The target is acylphosphatase, or possibly one domain of it.

Target sequence: MQRVQILVSGKVQMVFFRVYTQKFARELSDVSGYVRNLPDGRVEILAEGSKESLAKLVNWAQKKGSPGSRVTKTDVKWNEIKIREYSDFQITY

Starting antibody Fv, numbered sequentially along each chain: VH: QVQLKESGPGILQPSQTLSLTCSFSGFSLDEFGFMFSWIRQPSGKGLEWLAHINYIDGKAYNPSLKSRLKISKDTSNNQVFLKITSVDTADTATYYCVQIGNGYWGQGTSVTVSS VL: DIVLTQSPGSLAVSLGQRATISCRASESVVRLGQSYLHWYQQKPGQPPKLLIYRASERDSGIPDRFSGSGSRTDFTLTINPVEADDVATYYCQQHKTVLMTFGAGTKLEIK

The two are predicted to dock like this:
């Protein structure tokens, strides 16, 4: 099982990015974690799940995002985990 | 290598506030989304979860104790704290700081509440 | 709260024999396609040590004689063969929800 941190740069706040992230993550069925706006204008996605599902989430954040968003950069960090620490996928602040 | 170390008062009187500190090394609170828990164990008895705090200050408490518990963190000093108000002899236990996600446990700190 | 019931409360097993420890959950501990049921070993005077996570995955450095099995509500820790170093109390733990709970423990002794 993996954990990934995705820091998303660009026009990604005030464009429903977090809502669409939550929707996509929940459709993957095995993903938990959170998405939030950062004070510096980026969006942070922290997700736990299978490598396969998380790779889909990373790709969505890199290449699609929300309809009104424009993603210019993603910074992605992976780590292996043994025990999932989040029970659902939530928008946080 | 990750290490967690608890510290506390050792002994206190009924009605006082128990203050516990977990100091950790081998990682930073703000570099990755880790979650920390406080778990206690009375001598010769089982394990009881008290509270946890996550990287983004999300908190949860054992419902039977929640009115007496407060968890917090100091990211710059790599510390997590627990306060238990209005202690009595039932709060006598070894207290552990735990990173459940990877199975990291501190050595525990013994706390005795005596009259 | 999810109640975990361990049985037996204690057992004595001869060296080289099999020990079987049961953990039953009051409701399913399956979420997101995984069992959120874990096993810990606690030796006297030491903190608990992770043995088995997600019902059946051995932690790093845990010998093959420790195995976990089960599903949904009924879980088993098996130690085979039992060695002298296995004298400890064993706990099951669930983290399906934000409210984690533990079984009452099972003491293993060598007879």
């Amino acid at each position: 099982m993996q954990r990934v941190q995705i820091l998303v740069s660009g026009k990604v706040q005030m464009v429903f990015f977090r809502v669409y992230t939550q929707k996509f993550a929940r459709e993957l069925s095995d993903v938990s974690g959170y998405v939030r706006n950062l004070p510096d204008g980026r969006v942070e996605i922290l997700a736990e799940g299978s490598k396969e599902s998380l790779a889909k989430l990373v790709n969505w954040a890199q290449k699609k995002g929300s309809p009104g968003s424009r993603v210019t950069k993603t910074d992605v960090k992976w780590n292996e985990i043994k025990i999932r620490e989040y029970s659902d996928f939530q928008i946080t602040y | 290598q990750v290490q967690l170390k608890e510290s506390g008062p050792g002994i206190l009187q009924p009605s006082q506030t128990l203050s516990l500190t977990c100091s950790f090394s081998g990682f930073s609170l703000d570099e990755f989304g880790f979650m920390f828990s406080w778990i206690r164990q009375p001598s010769g008895k089982g394990l009881e979860w008290l509270a946890h705090i996550n990287y983004i200050d999300g908190k949860a408490y054992n419902p039977s104790l929640k009115s007496r518990l407060k968890i917090s963190k100091d990211t710059s000093n790599n510390q997590v704290f627990l306060k238990i108000t209005s202690v009595d002899t039932a709060d006598t236990a070894t207290y552990y700081c735990v990173q459940i996600g990877n199975g990291y446990w501190g050595q525990g700190t013994s706390v005795t509440v005596s009259s | 709260d999810i109640v975990l019931t361990q049985s037996p409360g204690s057992l004595a097993v001869s060296l080289g024999q099999r020990a079987t420890i049961s953990c039953r959950a009051s409701e399913s501990v399956v979420r997101l396609g995984q069992s959120y049921l874990h096993w810990y070993q606690q030796k006297p005077g030491q903190p608990p040590k992770l043995l088995i996570y997600r019902a059946s995955e051995r932690d790093s450095g845990i010998p093959d004689r420790f195995s976990g099995s089960g599903s949904r509500t009924d879980f088993t820790l098996t130690i085979n063969p039992v060695e002298a170093d296995d004298v400890a109390t064993y706990y099951c733990q669930q983290h399906k929800t934000v409210l984690m709970t533990f079984g009452a423990g099972t003491k293993l002794e060598i007879k």

All structures here are predicted, and every effect on binding is inferred from those models rather than measured.

## Variant 1: VL R31Y

VL R31, in CDR-L1, lies against target S87 and hydrogen-bonds to its backbone. With R31Y the prediction is essentially unchanged, and the parent sequence stays. Tyrosine keeps both interactions and adds target R84 and the D88 backbone, but VH Y55 loses contact with target Y34, perhaps offsetting the gain.

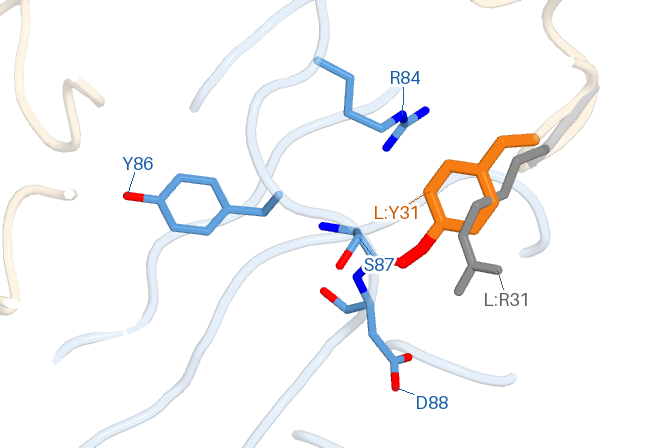
VL R31Y beside target R84, Y86, S87 and D88, with the old side chain gray, the new one orange and the target blue. These views use one predicted model apiece and draw its polar contacts as dashes; the text goes by what most predictions agree on, which may be fewer bonds.

## Variant 2: VH G103V

VH G103, in CDR-H3, has no stable contact with the target. G103V comes out far ahead in the prediction and becomes the parent sequence. Valine rests against target I83, and VH N102 gains a hydrogen bond to the target E80 backbone. Covering a hydrophobic side chain, and perhaps stiffening the loop, seems to outweigh losses such as the bond from VH Q99 to target E85.

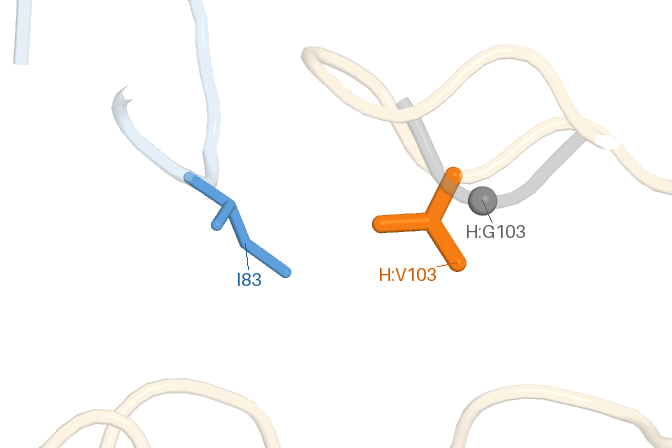
VH G103V and target I83.

## Variant 3: VH G33I

VH G33, in CDR-H1, hydrogen-bonds through its backbone to target R3. G33I ranks level with the parent sequence and is not kept. Isoleucine preserves the bond and leans on target R3 and L46, while VH F32 lets go of target N79. There appears to be room for a side chain, but little net benefit.

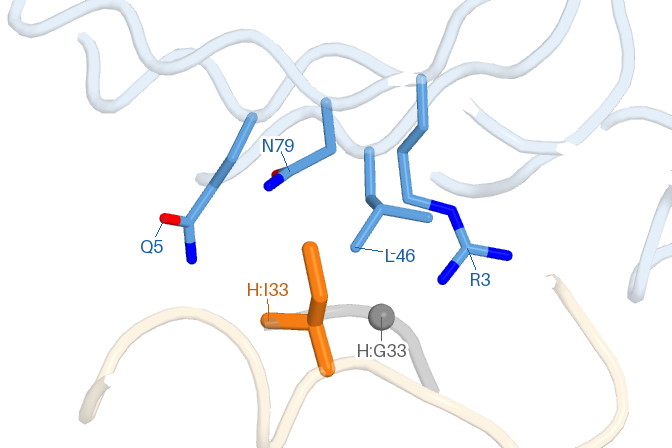
VH G33I with target R3, Q5, L46 and N79.

## Variant 4: VL Q34E

VL Q34, in CDR-L1, only grazes target M1 and R84. Q34E makes no appreciable difference to predicted binding and is set aside. Glutamate contacts M1 and forms a salt bridge with R84, but such pairs, if exposed, often barely repay the cost of shedding water.

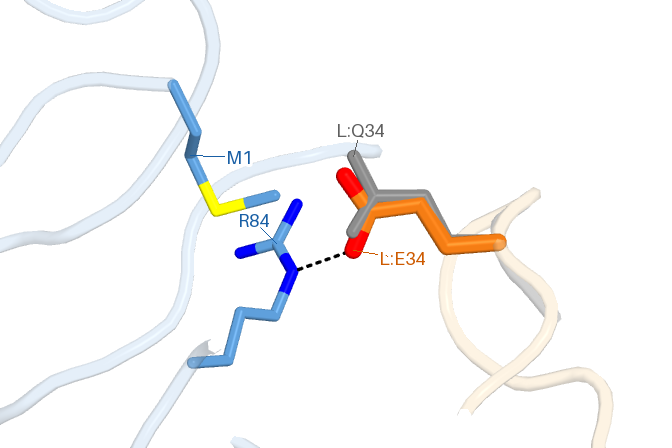
VL Q34E with target M1 and R84.

## Variant 5: VH G33I/M35F/G58Q/I100G

In the parent sequence, VH G33 bonds to target R3, VH M35 and I100 both touch target E85, and VH G58 has no steady partner. The combination is predicted to improve binding and is carried forward.

VH I33 now meets target N79, F35 spans target R3 and E85, and Q58 hydrogen-bonds to target Y86 and T92, while G100 makes no lasting contact. VH H52 and N54 gain hydrogen bonds to target E85 and Y86, respectively. This richer polar network around CDR-H2 may explain the gain, though no single mutation can be credited.

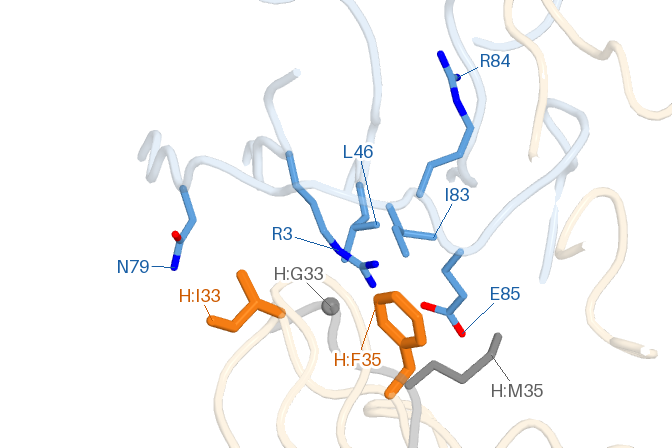
VH M35F and G33I with target R3, L46, N79, I83, R84 and E85.

## Variant 6: VH F32G/N102L, VL R31L/Q34E

VH F32 covers target R3, V4, Q5, L46 and K77 to N79, and VH N102 bonds to the backbone of target E80 and K82. VL R31 touches target S87, and VL Q34 skims target M1 and R84. The variant ranks worse and is dropped. Both VH positions lose their contacts while the VL positions change little, so the lost ring and amide are the likelier causes.

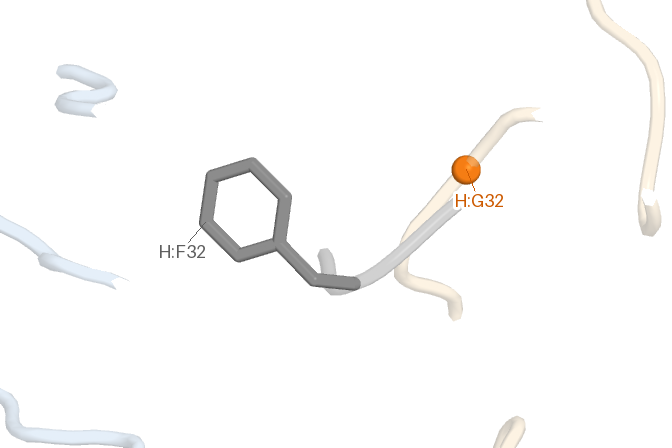
VH F32G, with the old binder superimposed on the new pose and no target residue near enough to draw.

## Variant 7: VH N102E

The amide of VH N102 hydrogen-bonds to the backbone of target E80 and K82. N102E is predicted to impair binding, so asparagine stays. Only a bond from the residue's own backbone to K82 is seen, and VH F32 slips off target R3 and V4. A carboxylate cannot donate hydrogen bonds to backbone carbonyls as an amide can, which plausibly accounts for the loss.

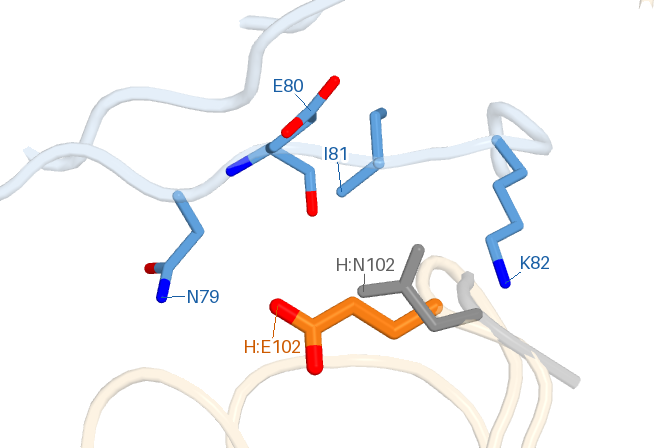
VH N102E with target N79, E80, I81 and K82.

## Variant 8: VH I33D/Y55F, VL Y53L/D59L

VH I33 touches target N79, and VH Y55 hydrogen-bonds to target Q5 and E44. VL Y53, a framework residue, lies on target K82 and I83, and VL D59 pairs with the K82 charge. This set falls far behind in the prediction and is discarded. The pose shifts, with VH D33 forming a salt bridge to target R18 and the other three positions disengaging. Losing both VL contacts with K82 may contribute, but the causes cannot be separated.

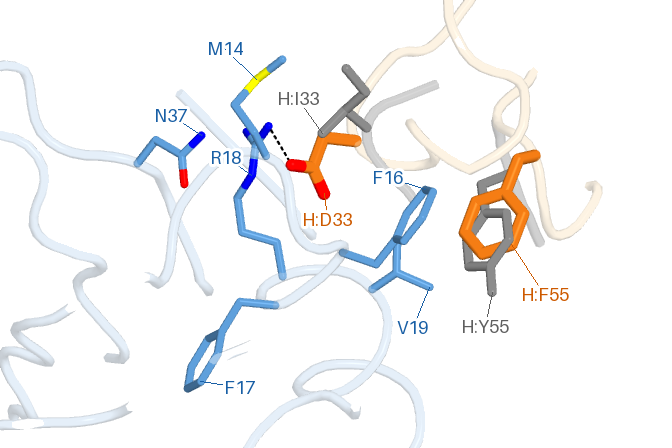
VH Y55F and I33D near target M14, F16, F17, R18, V19 and N37, with the old binder superimposed on the new pose.

## Variant 9: VL D59Y

VL D59, in CDR-L2, forms a salt bridge with target K82. D59Y ranks worse and is not adopted. Tyrosine still lies against the lysine but cannot balance its charge, suggesting that contact alone is insufficient here. VH F32 also loses target R3 and V4, a distant change the local contacts do not explain.

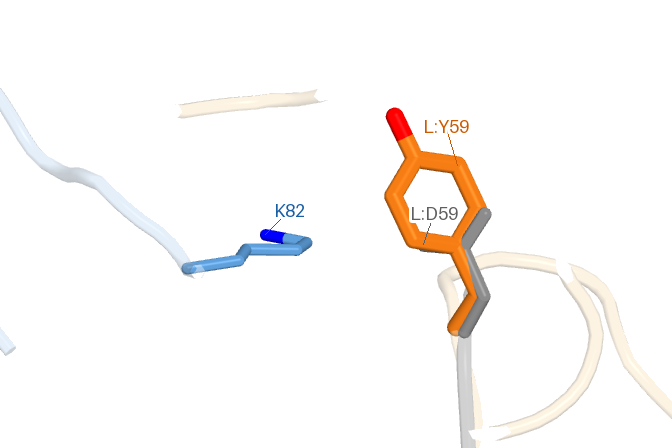
VL D59Y and target K82.

## Variant 10: VH N54L

VH N54, in CDR-H2, hydrogen-bonds to target E85 and Y86. Predicted binding is greatly impaired by N54L, and the parent sequence stands. Leucine touches Y86 but makes neither bond, and VH F32 leaves target R3 to Q5. The two residues are similar in size, so polarity is probably what this site needs.

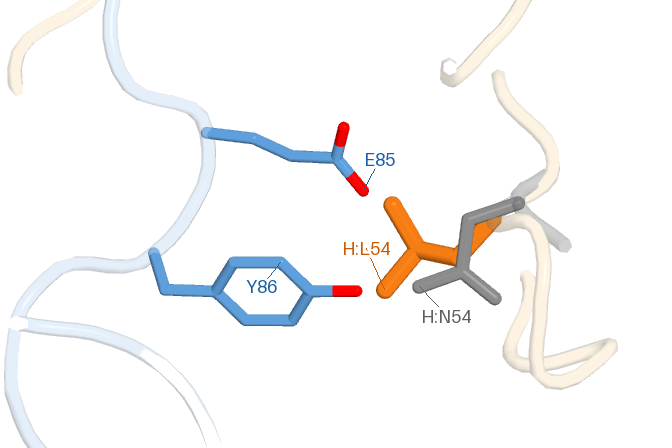
VH N54L with target E85 and Y86.

## Variant 11: VH Y55F

VH Y55, also in CDR-H2, hydrogen-bonds to target Q5 and E44. Y55F comes out about even in the prediction and is not retained. Phenylalanine gives up both bonds and settles against target L46. The hydroxyl thus seems dispensable, perhaps because hydrophobic contact compensates, and this mutation alone is unlikely to explain variant 8.

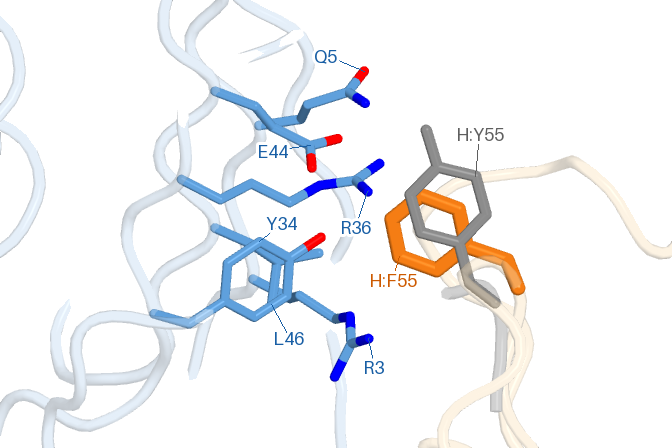
VH Y55F with target R3, Q5, Y34, R36, E44 and L46.

## Variant 12: VH Y55W/G101S/N102L, VL Y53R

VH Y55 bonds to target Q5 and E44, while VH G101 and N102 hold the backbone of target E80, K82 and I83. VL Y53 covers target K82 and I83. The variant ranks far worse and is dropped.

VH W55 bonds to target Y34 instead, and S101 keeps its backbone pairing while adding target R3 and I81. However, VH L102 loses the amide's bonds, and VL R53 abandons I83 and sets a positive charge beside K82. Either could outweigh the new contacts.

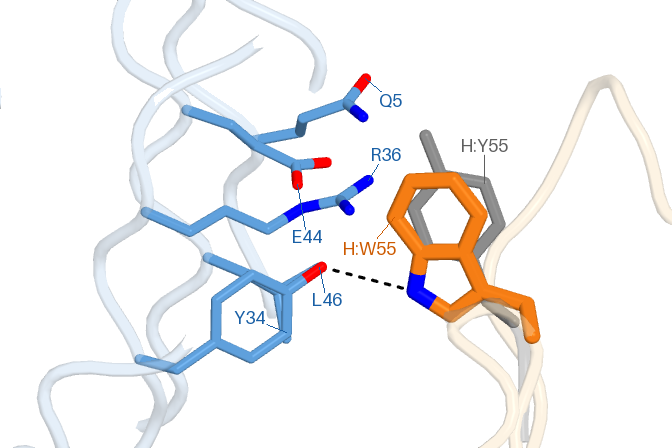
VH Y55W with target Q5, Y34, R36, E44 and L46.

## Variant 13: VL Y36I

VL Y36, in CDR-L1, both rests against target R84 and hydrogen-bonds to it. Y36I comes out behind in the prediction, so tyrosine remains. Isoleucine makes no steady contact, probably because it is shorter and offers the arginine neither a ring nor a hydroxyl.

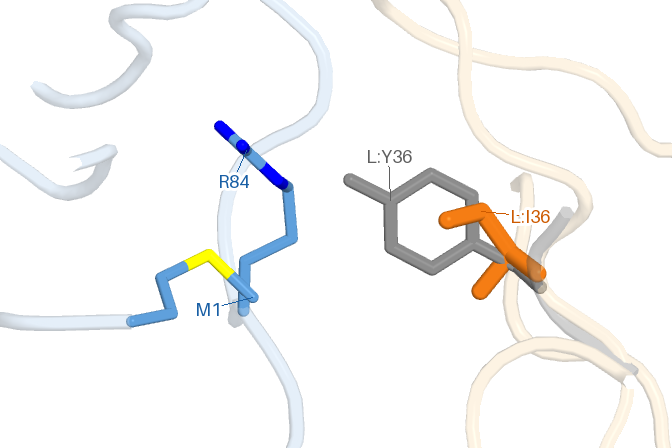
VL Y36I with target M1 and R84.

## Variant 14: VH F35Y, VL Y36F/H38Y/Y53F

VH F35 touches target R3 and E85, and VL Y36 bonds to target R84. VL H38 and Y53 both meet target I83, with Y53 also on K82. These aromatic exchanges are predicted to impair binding and are not kept. VH Y35 loses R3, VL F36 keeps R84 without the hydrogen bond, VL Y38 stays on I83, and VL F53 retains only K82. Several small losses may add up despite new contacts with target S87.

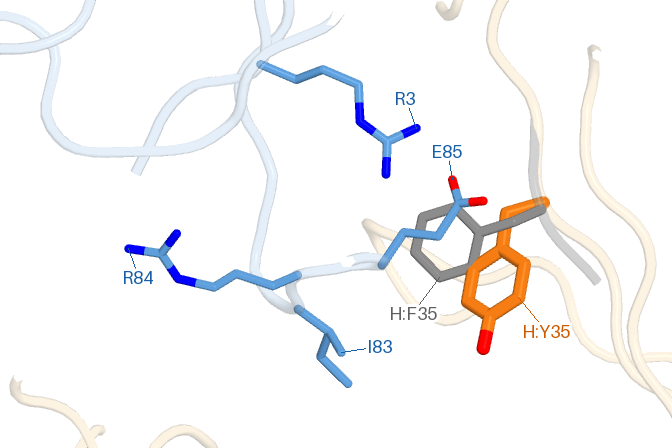
VH F35Y with target R3, I83, R84 and E85.

## Variant 15: VH F32L/N54Y, VL R54Y/K96R

VH F32 spans the target strands around R3 and K77, and VH N54 bonds to target E85 and Y86. VL R54 contacts target M1 and the K82 backbone, while VL K96 only brushes target S87. The prediction puts this variant far behind, leaving the parent sequence in place.

VL Y54 touches target M1, I83 and the R84 backbone, and VL R96 remains marginal. VH L32 disengages, and VH Y54 touches Y86 without either hydrogen bond. The VH losses echo variants 6 and 10 and are the likelier explanation.

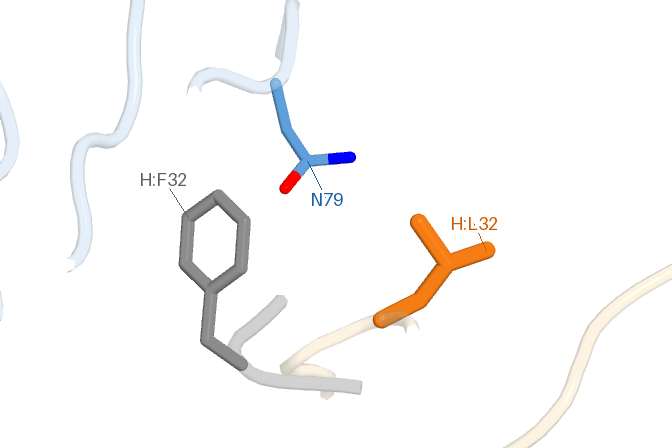
VH F32L and target N79, with the old binder superimposed on the new pose.

## Variant 16: VH V103P

VH V103 sits against target I83. V103P ranks worse and is not taken up. Proline scarcely reaches I83, and VH N102 loses its bonds to the target E80 and K82 backbone, suggesting that the constrained ring distorts CDR-H3.

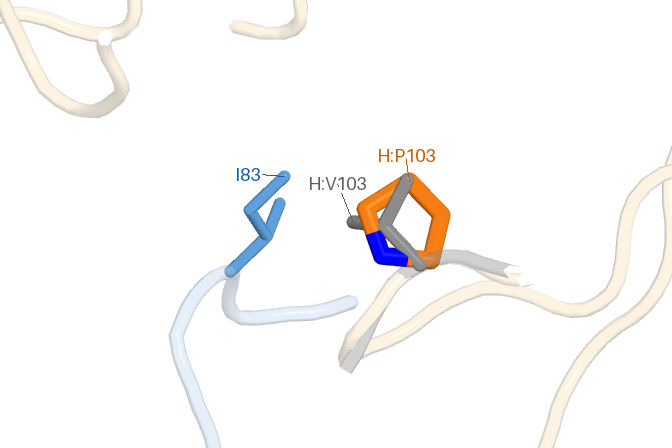
VH V103P and target I83.

## What the predictions favor

The best design is variant 5, which carries VH G33I/M35F/G58Q/I100G/G103V and an unchanged VL. It ranks far better than the starting antibody, with a confidently predicted interface.

Final sequence: VH: QVQLKESGPGILQPSQTLSLTCSFSGFSLDEFIFFFSWIRQPSGKGLEWLAHINYIDQKAYNPSLKSRLKISKDTSNNQVFLKITSVDTADTATYYCVQGGNVYWGQGTSVTVSS VL: DIVLTQSPGSLAVSLGQRATISCRASESVVRLGQSYLHWYQQKPGQPPKLLIYRASERDSGIPDRFSGSGSRTDFTLTINPVEADDVATYYCQQHKTVLMTFGAGTKLEIK

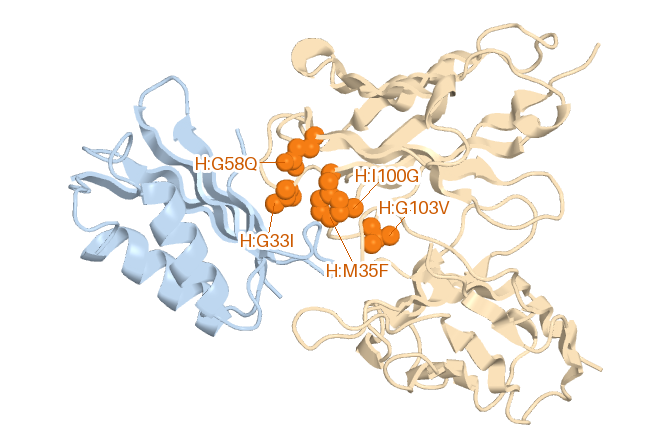
The final complex, with the target pale blue, the binder pale orange and side chains that differ from the start as orange spheres.

The predictions favor a binder that grips the target stretch from E80 to Y86 with matched chemistry. Target I83 suits hydrophobic cover from valine at VH 103, and the adjacent backbone suits the main chain of VH G101 and the amide of VH N102. Target K82 favors a negative charge at VL 59, and R84 a tyrosine at VL 36. Target E85 and Y86 call for hydrogen-bonding partners, notably asparagine at VH 54, accompanied by VH H52 and Q58.

On the neighboring strands, VH F32 provides broad aromatic contact, which weakens in many lower-ranking variants, although the residue is never mutated alone. VH 55 accepts tyrosine or phenylalanine, while extra contacts at VL 31 and 34 bring no predicted gain. The models argue against trading the polar anchors for hydrophobic bulk, placing an acid at VH 102 or proline at VH 103, and losing the rings at VL 36 and probably VH 32.